Refining a minibinder against a bacterial nucleotidyltransferase domain protein

The target was a bacterial polymerase beta nucleotidyltransferase domain-containing protein.

Target sequence: MKIKKYLINNDEKDKILESIKCILNSMPEIIFAYVHGSFLEPKGFGDIDIAVYLKDENFSDKIINYEIELEIKLEEKLKYPVDVRVLNFAPLSFQYQTIKSGILLVEKDGDRRVEFQTRTLDFYFDFAPFRKQYLKEVLRLGD

Starting binder sequence: HLSKEERKEIVAISEEIIPVLAPAIKIVYPLLAKYGENHPPLQRILKALKKEMRAVYRPKNRAQ

All structures and outcomes here are computational predictions rather than laboratory measurements.

Round 1 introduced Pro30Asp, Gln43Arg and Tyr57His into the binder, a combination predicted to be advantageous. On the binder's second helix, Arg43 formed a salt bridge with target Asp49, where glutamine had lacked a steady partner. Tyr57 had rested against target Ile68, Glu69 and Ile72, whereas the smaller histidine kept only Ile68. Position 30, in the first helix, made no lasting contact. The new charge pair may have helped, and this variant became the working design.

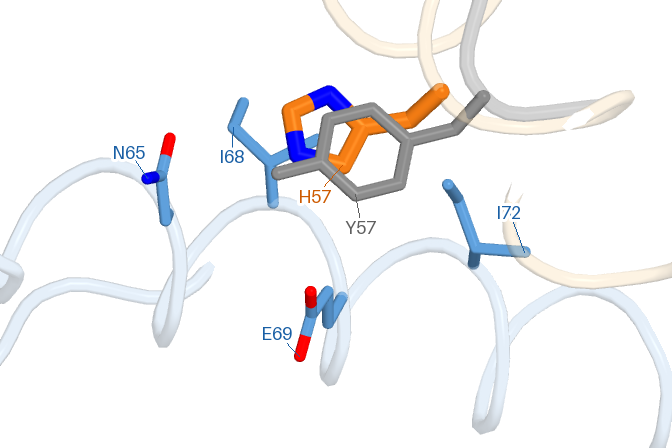
Tyr57His, with the old side chain in gray, the new one in orange, and target Asn65, Ile68, Glu69 and Ile72 in blue. Throughout, dashed lines are the polar contacts of just the one model drawn; a bond that most other predictions lack is treated as absent in the text.

In round 2, Lys26Gln and Asn61Arg were predicted to be advantageous. Asn61 had no stable contact, but arginine lay against target Glu69 and Ile72 and formed salt bridges with Glu69 and Glu76. Its length and positive charge plausibly suited this acidic target helix. Binder Gln26 only grazed target Ile64. Both substitutions were kept.

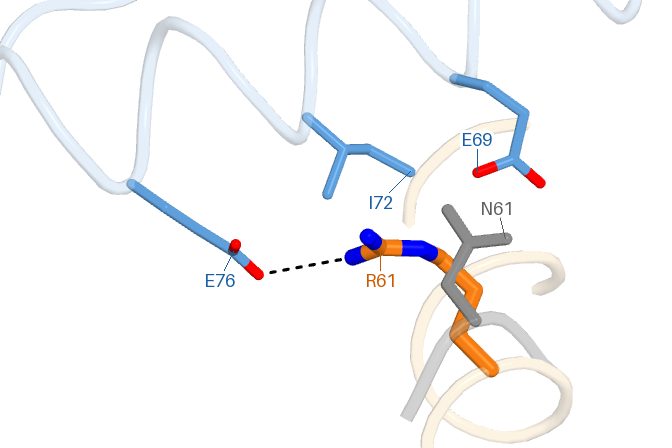
Asn61Arg beside target Glu69, Ile72 and Glu76.

Round 3 combined Glu37Leu, Lys51Arg and Met53Tyr, and was predicted to be severely damaging. Glu37, in the binder's loop, had hydrogen bonded to target Ser93 and leaned on Phe94. Binder Met53 had touched target Ile68, while Lys51 was only marginally engaged. The variant could not be placed reliably, so a lost hydrogen bond or crowding by tyrosine remained guesses. The working design stood.

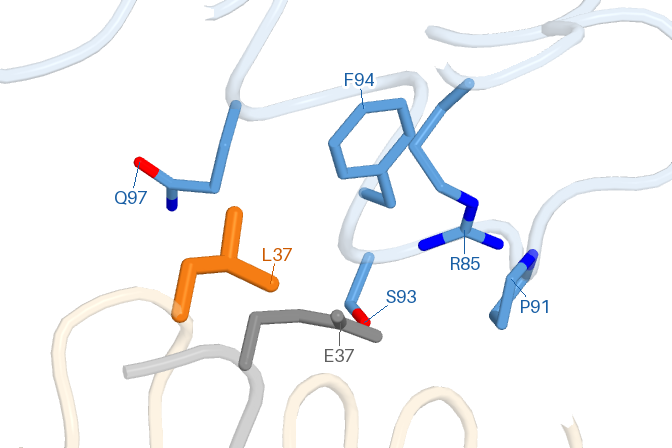
Glu37Leu with target Arg85, Ser93 and Phe94.

Tyr29Glu and Arg54Ile, in round 4, were predicted to be highly damaging and were dropped. Binder Tyr29 had lain against target Ile64, Glu67 and Arg85, hydrogen bonding to Glu67. Binder Arg54 had covered target Ile68 and Ile72 while pairing with Glu71. No dependable arrangement emerged, but adding an acid and removing a base probably suited these glutamates poorly.

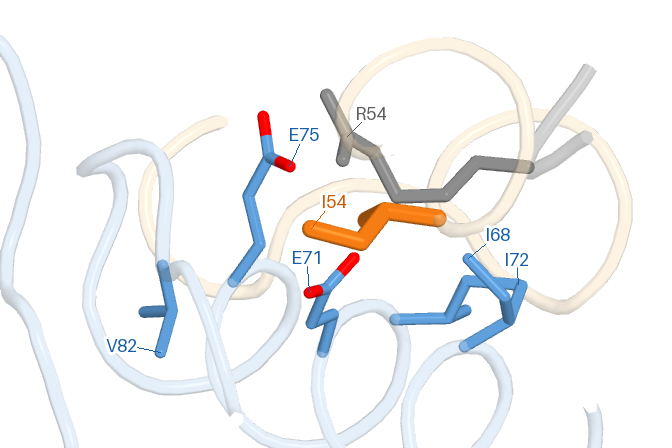
Arg54Ile, overlaid on the earlier design's pose, with target Ile68, Glu71 and Ile72.

Round 5 tried Gln26Lys and Glu37Gln, which were predicted to be damaging. Binder Gln37 preserved the contacts with target Ser93 and Phe94 and added a hydrogen bond to Arg85, while position 26 still skimmed target Ile64. The contacts did not explain the decline, although losing a negative charge near Arg85 may have mattered. Neither substitution was retained.

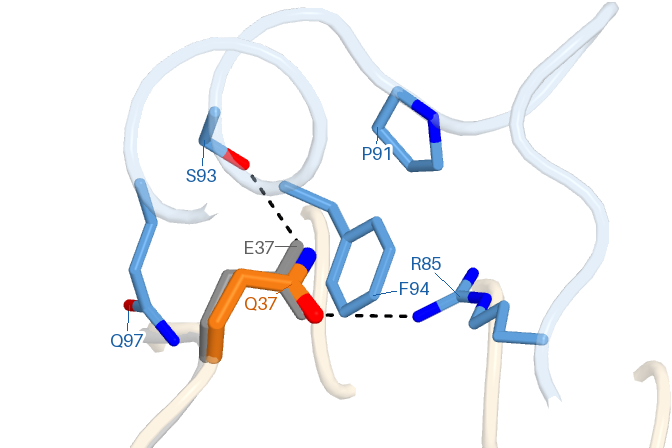
Glu37Gln near target Arg85, Ser93 and Phe94.

For round 6, the predicted effect of Glu15Asp, Pro23Ala and Met53Ser was advantageous. Serine touched target Ile68 as methionine had, and positions 15 and 23 had no steady partners. Binder His57 gained contact with target Asn65 and a hydrogen bond to Glu69, though binder Arg61 lost its bridge to target Glu76. A smaller residue at 53 may have let the helices settle together, and removing proline may have steadied the first helix. All three joined the working design.

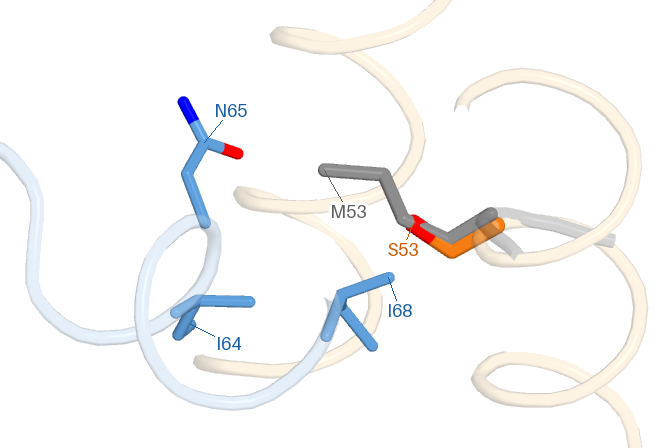
Met53Ser with target Ile64, Asn65 and Ile68.

Round 7 brought Ala33Ile, Lys50Leu and Arg54Trp, predicted to be strongly damaging. Binder Lys50 had bridged target Glu71 and Asp83 and hydrogen bonded to the Val84 backbone. Binder Arg54 had paired with target Glu71 and Glu75, and binder Ala33 had touched target Pro91. The variant's placement was uncertain, perhaps because hydrophobic side chains could not replace those charge pairs. It was discarded.

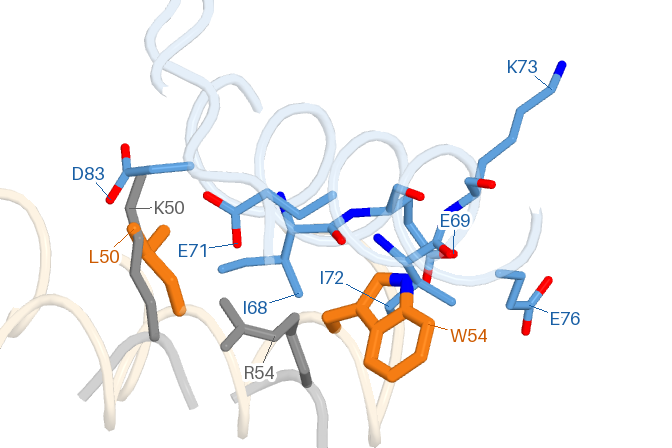
Lys50Leu and Arg54Trp, overlaid on the earlier design's pose, with target Ile68, Glu71, Ile72 and Asp83.

Pro41Ala and Pro59Ala followed in round 8 and were predicted to be advantageous. Neither position held a steady target contact before or after, and binder Arg61 stopped resting on target Glu69 and Ile72, so the contacts offered no explanation. Alanine generally favors helices more than proline does, and may have stabilized the second helix. Both were carried forward.

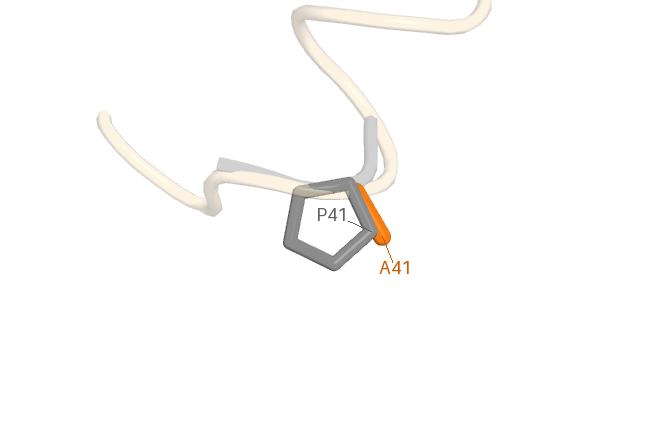
Pro41Ala, with no target residue near enough to be drawn.

In round 9, Gln26Tyr, Glu37Asn and Arg54Tyr were predicted to be damaging. The shorter Asn37 lost hold of target Ser93 and Phe94, and binder Tyr26 merely brushed target Ile64. Binder Tyr54 still covered target Ile68 and Ile72, but a hydrogen bond to Glu71 replaced the salt bridges to Glu71 and Glu75. Any of these losses could have contributed, and the working design was unchanged.

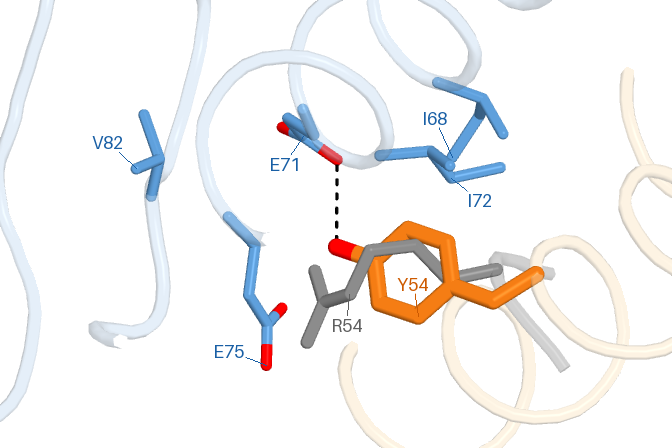
Arg54Tyr among target Ile68, Glu71, Ile72 and Glu75.

Round 10 paired Gln26His with Arg54Glu, and the predicted effect was damaging. His26 lost glutamine's contact with target Ile64. Binder Glu54 still met target Ile68 and Ile72 but put a negative charge beside Glu71 and Glu75, probably turning attraction into repulsion. The pair was set aside.

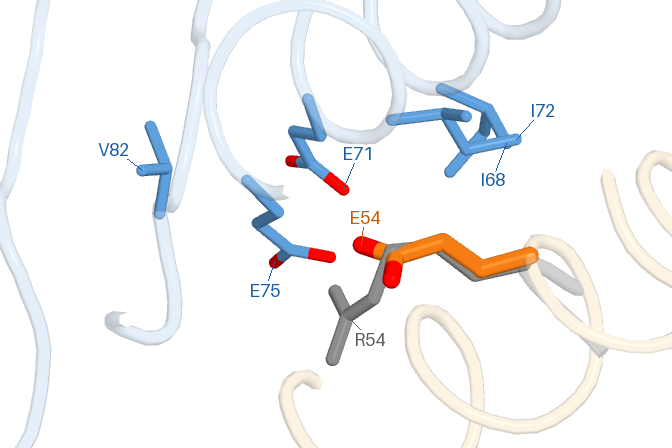
Arg54Glu with target Ile68, Glu71, Ile72 and Glu75.

Ile25Phe and Asn38Ala, in round 11, were predicted to be severely damaging and were not kept. Phenylalanine extended the first helix's contact from target Ile64 to Ile68 as well. In the binder's loop, however, Ala38 gave up a hydrogen bond to target Gln97, and Glu37 lost target Ser93 while gaining a bridge to Arg85. Poorer loop anchoring or the ring's bulk may have outweighed the added contacts.

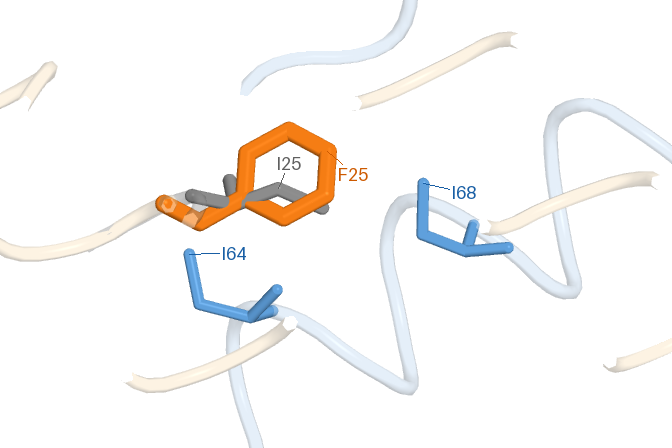
Ile25Phe next to target Ile64 and Ile68.

Round 12 tested Ala22Thr, Glu37Met and Arg58Trp, together predicted to be highly damaging. Thr22 kept target Ile64 and added a hydrogen bond to Asn65, but binder Met37 held only target Phe94, losing Ser93. Binder Arg58 had lain on target Ile72 and bridged Glu75, whereas tryptophan only grazed Ile72 and Glu76. The lost polar contacts likely counted for more than the new one, and the variant was dropped.

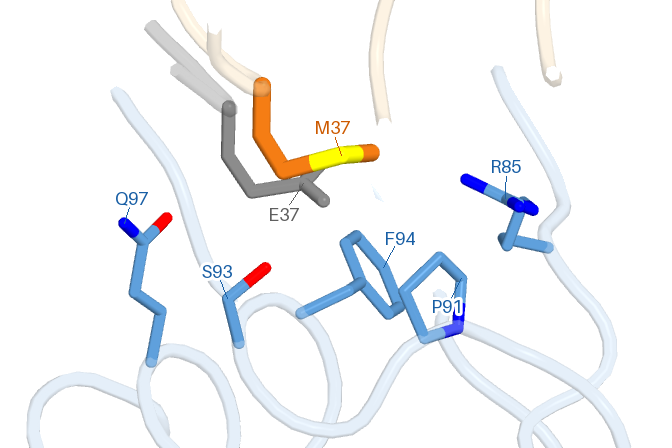
Glu37Met alongside target Arg85, Ser93 and Phe94.

Round 13, with Glu37Ala and Lys47Gln, was predicted to be damaging. Ala37 no longer reached target Ser93 or Phe94, and binder position 47 exchanged a salt bridge with target Asp47 for a hydrogen bond to Asp83. Binder Tyr29 also lost target Glu67, suggesting a wider shift. The working design stayed as it was.

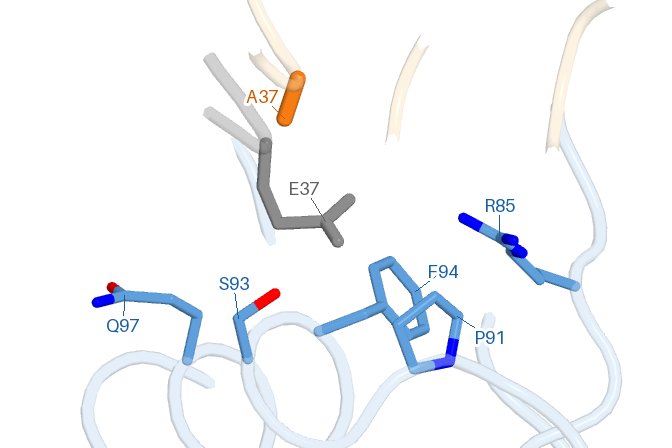
Glu37Ala with target Arg85, Ser93 and Phe94.

In round 14, Glu37Tyr, Lys50Arg and Arg61Ile were predicted to be strongly damaging. Arg50 retained lysine's polar contacts and added a bridge to target Glu67. Yet binder Tyr37 lost the hydrogen bond to target Ser93, binder Ile61 lost the bridge to target Glu76, and binder Tyr29 parted from target Glu67. The extra salt bridge apparently could not compensate, and none of the three was adopted.

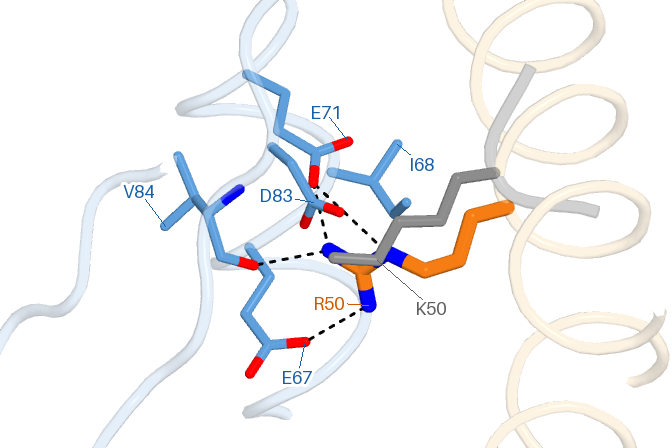
Lys50Arg among target Glu67, Glu71, Asp83 and Val84.

Round 15 made Ile25Ala, Ala33Glu and Arg58Leu, a set predicted to be damaging. The new residues still touched target Ile64, Pro91 and Ile72, respectively. However, leucine forfeited the bridge to target Glu75, alanine offered less hydrophobic surface, and binder Glu37 traded target Ser93 for Arg85. Each was a possible cause, and the set was discarded.

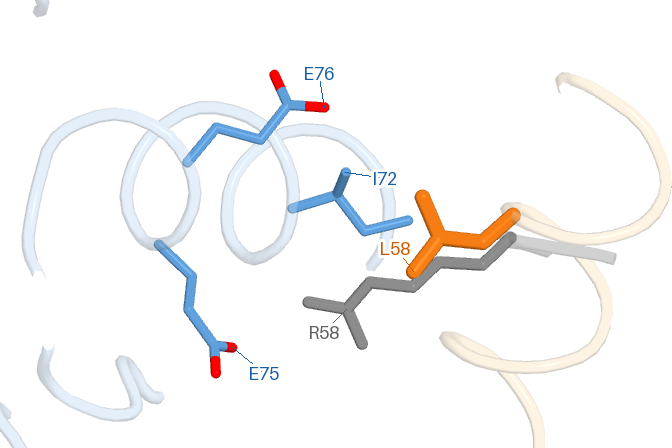
Arg58Leu beside target Ile72, Glu75 and Glu76.

Arg54Val and His57Asn, in round 16, were predicted to be severely damaging. Both shorter side chains touched only target Ile72. Position 54 lost target Ile68 and the bridges to Glu71 and Glu75, while position 57 lost target Asn65, Ile68 and Glu69. They probably lacked the reach to span this helix, and neither was kept.

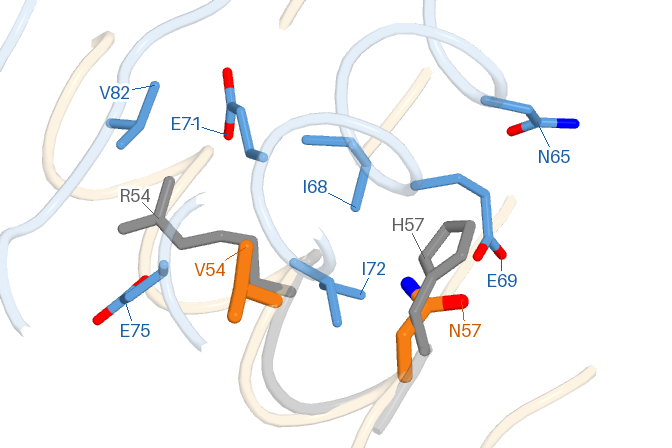
Arg54Val and His57Asn with target Ile68, Glu69, Glu71, Ile72 and Glu75.

The best design overall was the working design from round 8, predicted to be far better than the start and modelled with a confident interface. It carried Glu15Asp, Pro23Ala, Lys26Gln, Pro30Asp, Pro41Ala, Gln43Arg, Met53Ser, Tyr57His, Pro59Ala and Asn61Arg.

Final binder sequence: HLSKEERKEIVAISDEIIPVLAAAIQIVYDLLAKYGENHPALRRILKALKKESRAVHRAKRRAQ

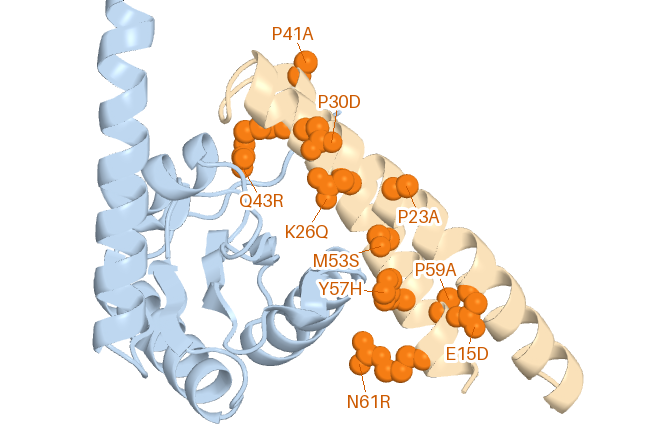
The final complex, with the target in pale blue, the binder in pale orange and side chains that differ from the start as orange spheres.

Because substitutions always came in groups, lessons about single positions remained inferences. The predictions favored long, positive side chains on the binder's second helix: Arg43, Lys47, Lys50, Arg54, Arg58 and Arg61 faced target Asp47, Asp49, Glu71, Glu75, Glu76 and Asp83. Several also covered target Ile68 or Ile72, alongside the binder's small Ser53 and hydrogen-bonding His57. On the first helix, they favored Ala22, Ile25, Gln26 and aromatic Tyr29 around target Ile64, with a small residue at 33 against target Pro91. In the loop, they favored acidic Glu37 and polar Asn38, which bonded to target Ser93 and Gln97.

Replacing helical prolines accompanied predicted gains, whereas every variant that replaced binder Glu37 or Arg54 fared worse. The predictions argued against stripping positive charge from the second helix's contact face, placing acids opposite the target's glutamates, and trading polar anchors for hydrophobic bulk.